# Varying an antibody against a Bosea demethylmenaquinone methyltransferase

The target was demethylmenaquinone methyltransferase from Bosea, or possibly one domain of it. The site combined strands, loops and parts of helices, with hydrophobic side chains lying among charged ones.

Target sequence: MMPKDPAAEIKPATTLELCAMFGPYARVLPPLFDYTAAKTFVGPASILKVSGGRERLNLALLKHCADHVVIIDGRHLAPFGIVGPTEVASAVTGKCRALLVFGSVFDVGKLAKEKILPVHALDNGPHVLRDEGGKVEAAYLDCAAGLITHDFYITGDADGIVAVRQEQMQAHFPVR

Starting antibody Fv: VH: QVQLQESGPGLVKPSQTLSLTCSFSGFSSSSEYVALGWIRQPSGKGLEWLAYIDSENYPLYNPSLKSRLTISKDTSKNQVSLKITSVTAADTAVYFCARSGDVYIDYWGQGTLVTVSS VL: DIQMTQSTSSLSASVGDRVTITCRASQRINSYLAWYQQKPGKAVKLLIYYADDLESGVPSRFSGSGSGTDYTLTISSLQQEDFATYFCQQASRTPYTFGQGTKLEIK

Computed backbone of the complex, before any changes:
């Protein structure tokens, strides 16, 4: 089945190229640590705010985020890890393109073995958010780069992570 | 407690510019979480999204109408405004002010009817 | 543009009935879908967001389900105040399009 999502058909560009091309409209996200063996990623954003527990996050990753770069805001849950091997497995099964965790990850020895899904996070540690319950809301990310919404296209590589609004990407890289 | 109140001209002649204002209260429009915008509904027809303006004053327009639309926000007056240039009878509709988070419209105004007629 | 289709434009039902209203997107919208209720003379009301999350203050007889392209609003036991027009809207990509609406009428 061919994708009909115009943002999914935008040709890849590096983060350096995006910054050069879009100037102030290219928003460089705060630095995140890289936790898996997977390399570059590109796709439209899904932004999820997580609270309470990890069960609803796993369901959302399985069912609601296909072909998206998923930004997970759990900064308010520090120091508890919100993404570990279970969440990564859910995201791989659900065909997510990457996880960008504004919060903590855990079990990083197992995450390092993942070769399909890029996972980036603010930090890691041994405190784990409870499995059961929780809430996931579609949200936006208010960060040092400004307001990042689901209307952004996210690109990541070794130089960083860059967000550009999908309408600006489409104006420069028309969908075919 | 969130309130959105539309104000419009009622009647506009073809080829003129339609100007709408929404006064809002019960929240801060400089909040990092909300967009304000406009939806319209022609008589007996479906709803059509027109524009949002976000908390960083970035406007987002319906592409089919973008060349005719201007949205702006005045934080000091708690107002969001929409202009539609070169109106025709197809622009006759009820115009709703809306508040939106990232995904959904959580508050709508009551709507104001604008008729485009000679 | 993502087209949102509500295949049923009008439904007749009685108080106490279980009602299901469907909405189909022309492309995947990843649960960026809301359901709204519109009554004459009243402000439009958000019922369901993110496909299946109930807005605060909305009665629990309302529920949402679905994923990908196919979404459903269910009213488990209709009340007199539930006779209204119901719209879905996708918020995945601009323009944020609405379904044509389903008018729920007293049988």
């Amino acid at each position: 089945m061919m994708p009909k999502d115009p943002a999914a058909e935008i040709k890849p560009a590096t983060t350096l190229e995006l910054c050069a091309m879009f100037g102030p409209y290219a928003r460089v996200l705060p630095p995140l640590f890289d936790y898996t063996a997977a390399k570059t990623f590109v796709g439209p954003a899904s932004i999820l705010k997580v609270s309470g527990g990890r069960e609803r996050l796993n369901l959302a990753l399985l069912k609601h985020c296909a072909d998206h770069v998923v930004i997970i805001d759990g900064r308010h849950l520090a120091p508890f890890g919100i993404v570990g091997p279970t969440e990564v497995a859910s995201a791989v099964t659900g065909k997510c393109r990457a996880l960008l965790v504004f919060g903590s990850v855990f079990d990083v020895g197992k995450l390092a073995k993942e070769k399909i899904l890029p996972v980036h996070a603010l930090d890691n540690g041994p405190h784990v958010l409870r499995d059961e319950g929780g809430k996931v809301e579609a949200a936006y990310l208010d960060c040092a780069a400004g307001l990042i919404t689901h209307d952004f296209y996210i690109t990541g590589d070794a130089d960083g992570i860059v967000a550009v609004r999908q309408e600006q990407m489409q104006a420069h890289f028309p969908v075919r | 407690q969130v309130q959105l109140q539309e104000s419009g001209p009622g009647l506009v002649k073809p080829s003129q510019t339609l100007s709408l204002t929404c006064s809002f209260s019960g929240f801060s429009s400089s909040s990092e979480y909300v967009a304000l915008g406009w939806i319209r509904q022609p008589s007996g027809k479906g709803l059509e999204w027109l524009a949002y303006i976000d908390s960083e004053n970035y406007p987002l327009y319906n592409p089919s109408l973008k060349s005719r639309l201007t949205i702006s926000k005045d934080t000091s007056k708690n107002q969001v405004s929409l202009k539609i240039t070169s109106v025709t009878a197809a622009d006759t509709a009820v115009y709703f002010c809306a508040r939106s988070g990232d995904v959904y419209i959580d508050y709508w105004g009551q709507g104001t009817l604008v008729t485009v007629s000679s | 543009d993502i087209q949102m289709t509500q295949s049923t434009s009008s439904l007749s039902a009685s108080v106490g009935d279980r009602v299901t209203i469907t909405c189909r997107a022309s492309q995947r919208i990843n649960s960026y879908l809301a359901w709204y209720q519109q009554k004459p003379g009243k402000a439009v009301k958000l019922l369901i967001y993110y496909a299946d999350d109930l807005e605060s203050g909305v009665p629990s007889r309302f529920s949402g389900s679905g994923s990908g392209t196919d979404y459903t609003l269910t009213i488990s036991s209709l009340q007199q105040e539930d006779f209204a027009t119901y719209f879905c809207q996708q918020a995945s990509r601009t323009p944020y399009t609405f379904g044509q609406g389903t008018k729920l009428e007293i049988k």

Residues are numbered sequentially along each chain, not by an antibody convention. Every structure and outcome here reflects a computer model's reading of the interface, and none was measured in a laboratory. Each trial mutated the template, meaning the best design so far, and was judged against it.

## Heavy-chain Y104->E

Heavy-chain Y104, in CDR-H3, had no consistent contact with the target. Replacing it with glutamate was predicted to be helpful, and the variant became the template.

E104 found no steady partner either, but heavy-chain Y33 now rested against target T149, and heavy-chain E56 gained a salt bridge to target R165. The benefit may have been indirect, through a shift in how the loops sat.

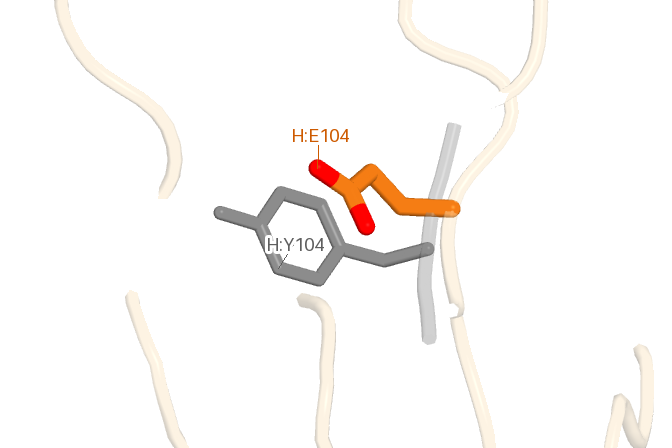
Heavy-chain Y104->E, with the old side chain in gray and the new in orange; target residues, blue in other close-ups, are too distant to appear. Here and below, any dashes link polar atoms that lie close in one sampled model; some don't hold up in repeat predictions, and the text doesn't count them.

## Light-chain Y50->T

In CDR-L2, light-chain Y50 lay against target A138. With threonine there, the antibody was far less likely to bind, by the model, and tyrosine stayed.

The model could not place this variant on the target with confidence. A short, branched side chain probably could not cover the surface that the ring had reached.

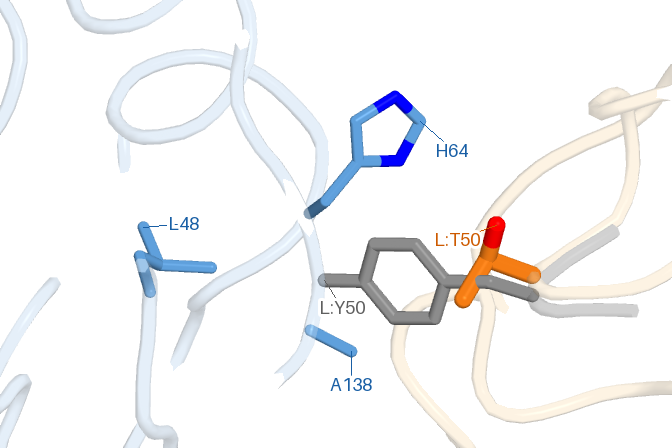
Light-chain Y50->T, with target L48, H64 and A138.

## Heavy-chain E32->W

Heavy-chain E32, in CDR-H1, only grazed target Y140. The mutation to tryptophan was predicted to be very harmful and was set aside.

No reliable arrangement of the complex emerged. Tryptophan can stack against tyrosine, but it needs room, which this position may have lacked.

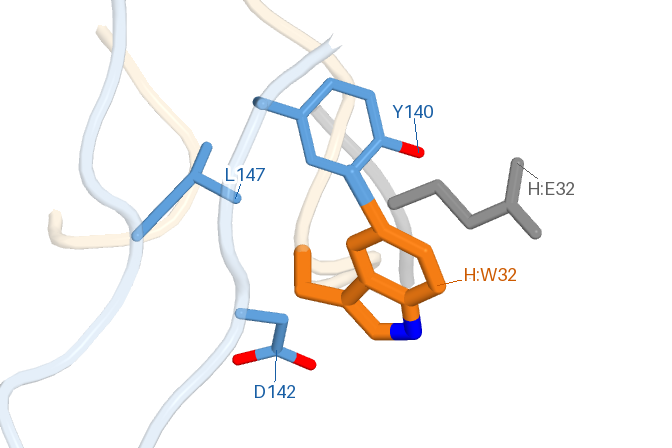
Heavy-chain E32->W, with target Y140, D142 and L147.

## Heavy-chain S55->T

Heavy-chain S55, in CDR-H2, made glancing contact with target L147. Threonine made binding more likely, by the model, and was carried forward.

T55 settled against L147. Threonine keeps serine's hydroxyl and adds a methyl group, which plausibly gave the leucine more nonpolar surface to meet.

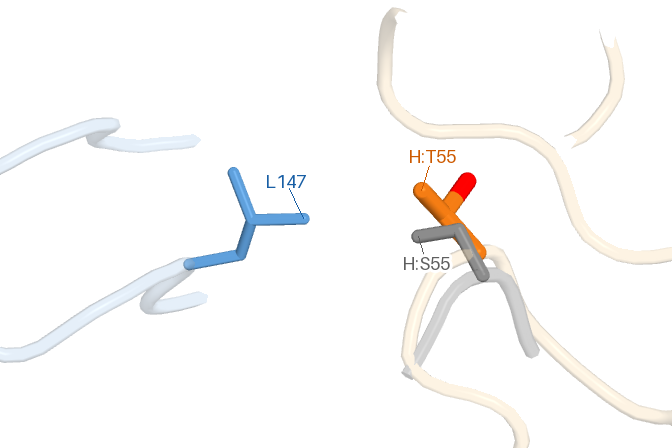
Heavy-chain S55->T beside target L147.

## Heavy-chain D102->H

In CDR-H3, heavy-chain D102 touched target A139 and hydrogen-bonded to target H150. The model judged histidine very harmful here, so the template kept aspartate.

H102 contacted target A138 and A139 and made a backbone hydrogen bond to target Y140, while the bond to H150 disappeared. These contacts do not clearly explain so large a penalty, though the bulkier ring may have fitted poorly.

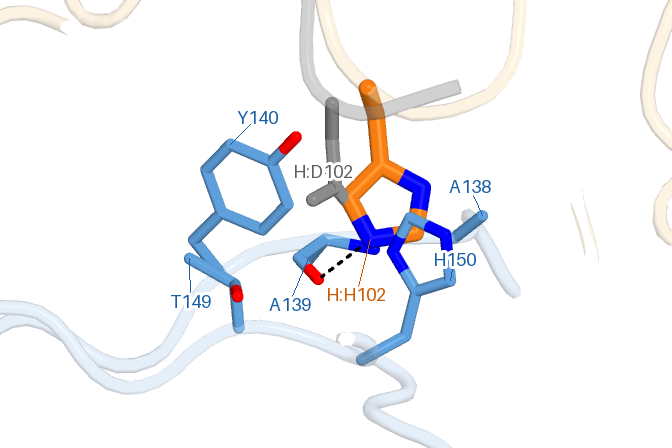
Heavy-chain D102->H among target A138, A139, Y140 and H150.

## Heavy-chain E56->V

Heavy-chain E56, in CDR-H2, formed salt bridges with target R27 and R165, lay against target L147 and hydrogen-bonded to that leucine's backbone. Valine left the antibody much less likely to bind, by the model, and was not kept.

The predicted complex was too uncertain to assign contacts. Valine might suit a neighboring leucine, but its side chain can neither pair with arginine nor accept a hydrogen bond, which probably accounted for the loss.

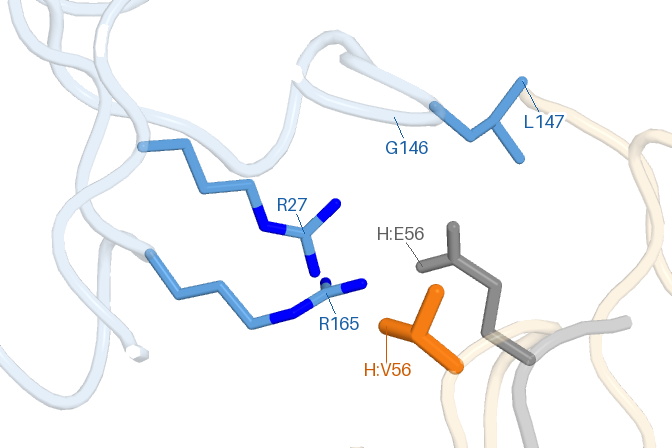
Heavy-chain E56->V, with target R27, L147 and R165.

## Heavy-chain E32->G

This trial removed the side chain of heavy-chain E32, which brushed target Y140. Glycine was predicted to be helpful and joined the template.

G32 only skimmed target Y140 and L147, so new packing was an unlikely cause. Glycine may have relieved crowding or let CDR-H1 adopt a backbone shape that other residues disfavor.

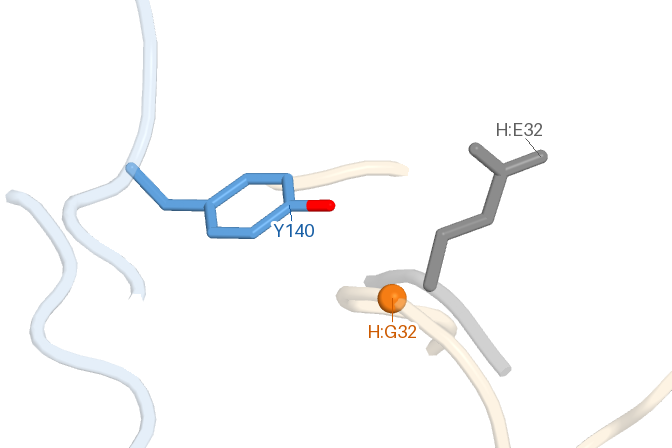
Heavy-chain E32->G near target Y140.

## Heavy-chain S30->T

Heavy-chain S30, also in CDR-H1, had no lasting contact with the target. Threonine was predicted to be harmless but no improvement, leaving the template unchanged.

T30 likewise found no partner, and heavy-chain Y58 lost its contact with target Q168 at no evident cost. Unlike at heavy-chain position 55, the added methyl group apparently had nothing to meet.

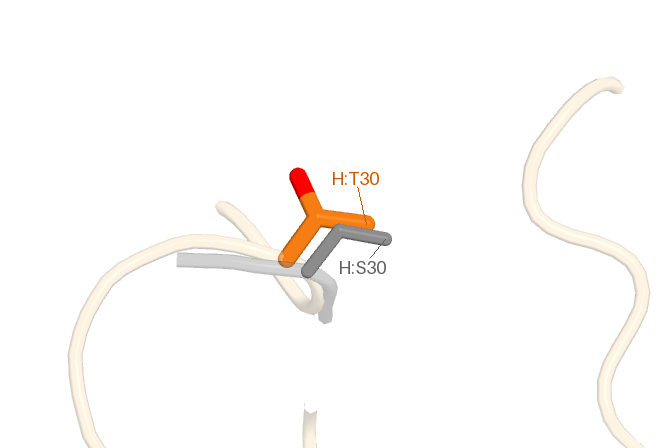
Heavy-chain S30->T, with no target residue near enough to be drawn.

## Light-chain A91->N

In CDR-L3, light-chain A91 hydrogen-bonded through its backbone to target H150. The asparagine variant was more likely to bind, by the model, and took over as the template.

N91 kept that bond and added no direct contact. Meanwhile, light-chain N30 traded a hydrogen bond to target H68 for one to the backbone of target H64. The light-chain loops may have settled differently, but the contacts leave the cause open.

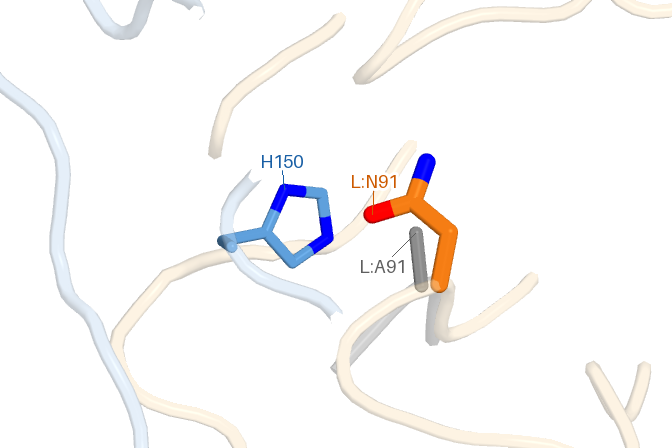
Light-chain A91->N beside target H150.

## Heavy-chain D102->S

In this template, heavy-chain D102 lay against target A139 and Y140 and hydrogen-bonded to the Y140 backbone. With serine, binding was about as likely as before, by the model, and aspartate was retained.

S102 kept only the packing against Y140, while light-chain N30 regained its bond to target H68. The negative charge therefore seemed dispensable, suggesting that histidine's earlier problem was its size or shape.

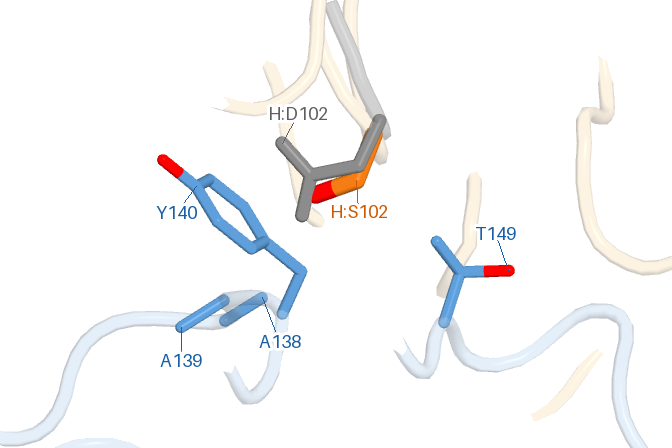
Heavy-chain D102->S among target A138, A139, Y140 and T149.

## Heavy-chain G32->R

Heavy-chain G32, in faint contact with target Y140 and L147, was changed to arginine. The mutation was predicted to be strongly harmful and was dropped.

R32 hardly reached Y140, and light-chain N30 switched its hydrogen bond from the target H64 backbone back to H68. Arginine probably undid the space or flexibility that glycine provided, with little in return.

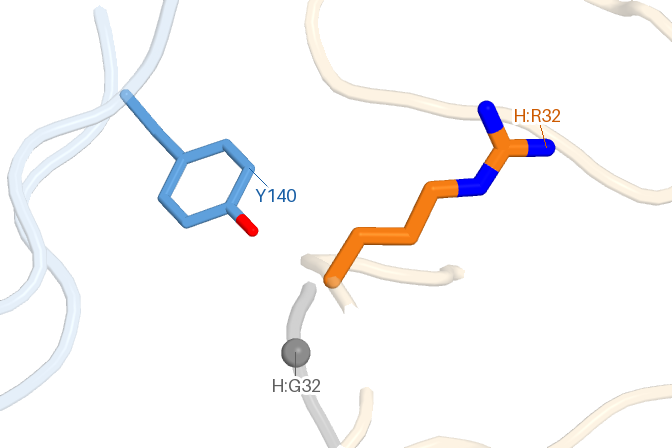
Heavy-chain G32->R near target Y140.

## Light-chain Y32->W

Light-chain Y32, in CDR-L1, leaned on target H150. By the model, tryptophan made binding far less likely, so tyrosine remained.

W32 touched target A138 as well as H150. However, heavy-chain D102 shifted from target Y140 toward T149 and H150, and heavy-chain E56 lost its bond to the target L147 backbone. The larger ring may have gained local contact at the cost of displacing the heavy chain.

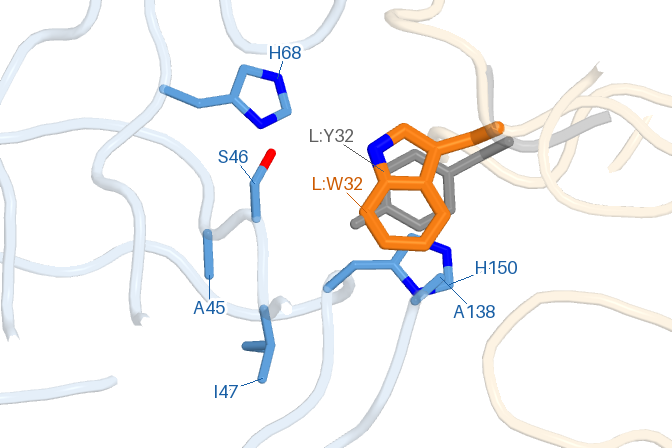
Light-chain Y32->W, with target residues including I47, A138 and H150.

## Light-chain Y96->D

Light-chain Y96, in CDR-L3, hydrogen-bonded to target D151. Aspartate in its place was predicted to be very harmful and was not adopted.

D96 had no stable target contact. Light-chain N30 also rearranged, touching target C65 and bonding to H68 instead of the H64 backbone. Aspartate was probably too short to replace the tyrosine, and its charge would tend to repel D151.

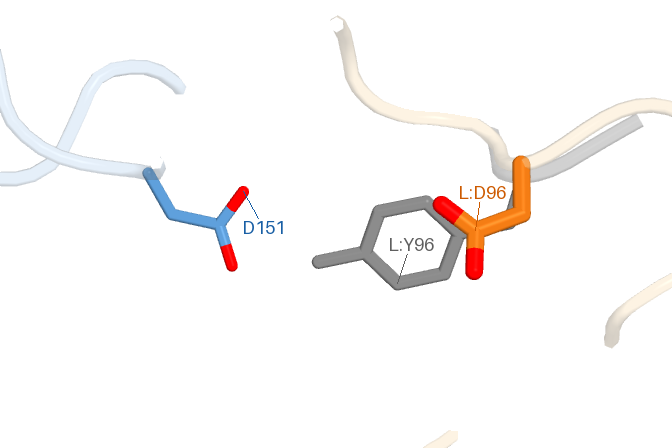
Light-chain Y96->D, with target D151.

## Heavy-chain G32->F

Phenylalanine replaced heavy-chain G32, which sat at the fringe of target Y140 and L147. This variant was much less likely to bind, by the model, and the template kept glycine.

F32 did pack against Y140, but heavy-chain D102 exchanged its bond to the Y140 backbone for one to target H150, and light-chain N30 again switched from target H64 to H68. Together with tryptophan and arginine, this suggested that bulk was costly here even when it added contact.

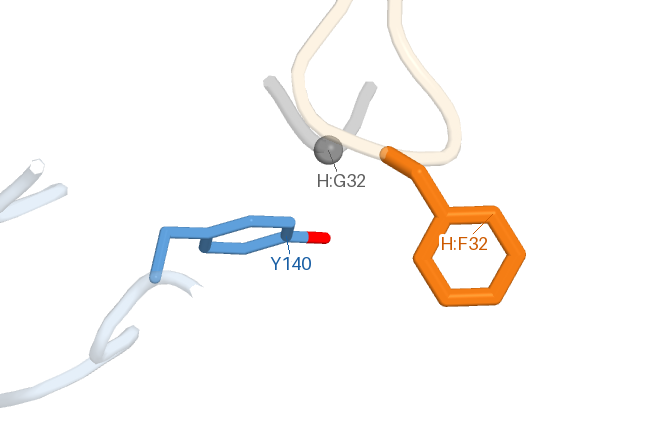
Heavy-chain G32->F near target Y140.

## Light-chain Y50->D

Light-chain Y50, still resting on target A138, was mutated to aspartate. The change was predicted to be highly harmful and went no further.

D50 hydrogen-bonded to the A138 backbone. Among other shifts, light-chain Y32 bonded to target S46 and heavy-chain K66 paired with target E167, while heavy-chain D102 lost its bond to target Y140. As the threonine trial also suggested, the ring's packing seemed hard to replace, even with new polar contacts.

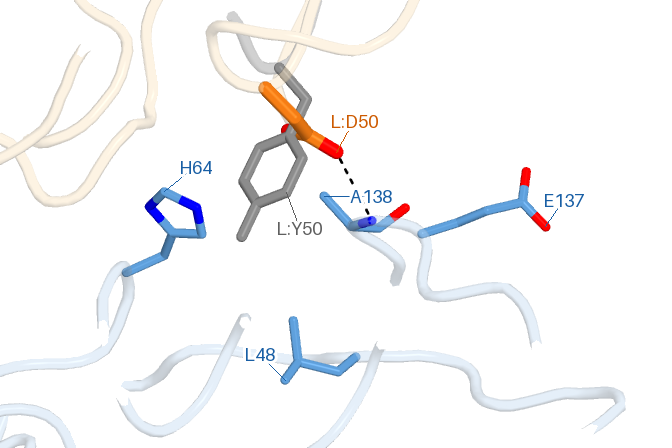
Light-chain Y50->D, with target L48, H64, E137 and A138.

## Heavy-chain L60->R

Heavy-chain L60, in CDR-H2, sat against target E167. Arginine was predicted to be harmless, with no clear gain, so leucine stayed.

R60 formed no salt bridge with E167 and instead lay near the like-charged target R165. The contacts do not show why this cost so little; perhaps solvent screened the charges.

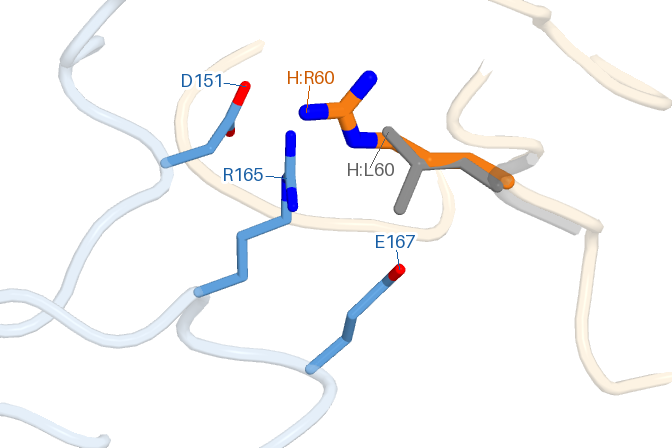
Heavy-chain L60->R, with target D151, R165 and E167.

## Heavy-chain Y58->V

Heavy-chain Y58, in CDR-H2, spread across target Y25, R165, E167 and Q168 and hydrogen-bonded to E167. Valine made the antibody far less likely to bind, by the model, and was discarded.

V58 reached only R165, and hydrogen bonds shifted at heavy-chain D102 and light-chain N30. Losing the broad ring and its hydroxyl was the likeliest cause.

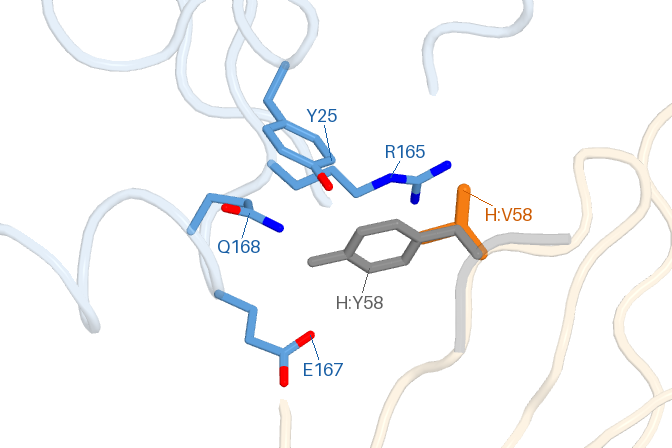
Heavy-chain Y58->V, with target Y25, R165, E167 and Q168.

## The final design

The best design combined heavy-chain Y104->E, S55->T and E32->G with light-chain A91->N. By the model, it was far more likely to bind than the starting antibody, and its interface was predicted with confidence.

Final sequence: VH: QVQLQESGPGLVKPSQTLSLTCSFSGFSSSSGYVALGWIRQPSGKGLEWLAYIDTENYPLYNPSLKSRLTISKDTSKNQVSLKITSVTAADTAVYFCARSGDVEIDYWGQGTLVTVSS VL: DIQMTQSTSSLSASVGDRVTITCRASQRINSYLAWYQQKPGKAVKLLIYYADDLESGVPSRFSGSGSGTDYTLTISSLQQEDFATYFCQQNSRTPYTFGQGTKLEIK

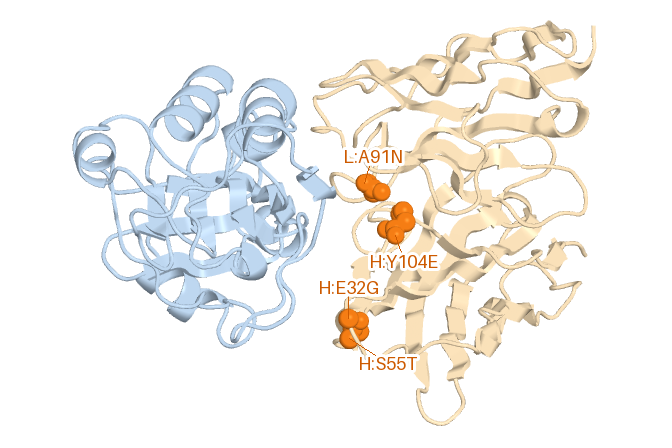
The final complex, with the target in pale blue, the antibody in pale orange and the side chains that differ from the start as orange spheres.

## What this target wants from a binder

On the heavy chain, the predictions favored an acidic residue at 56 facing target R27 and R165, tyrosine at 58 across the patch around target E167, and threonine at 55 against target L147. Near target Y140 they preferred small residues: glycine at heavy-chain 32, and aspartate or serine at heavy-chain 102.

On the light chain, they favored tyrosines at 32, 50 and 96, meeting target H150, A138 and D151 respectively. Light-chain N91 and heavy-chain E104 were also preferred, apparently for indirect reasons. Heavy-chain Y33 and light-chain N30 made broad contact too, but were never varied.

The predictions argued against adding bulk at heavy-chain 32 or 102 or light-chain 32, swapping the acid at heavy-chain 56 for a nonpolar residue, and replacing contacting tyrosines with short side chains. They favored keeping those aromatic and charged anchors while adjusting the fit around them.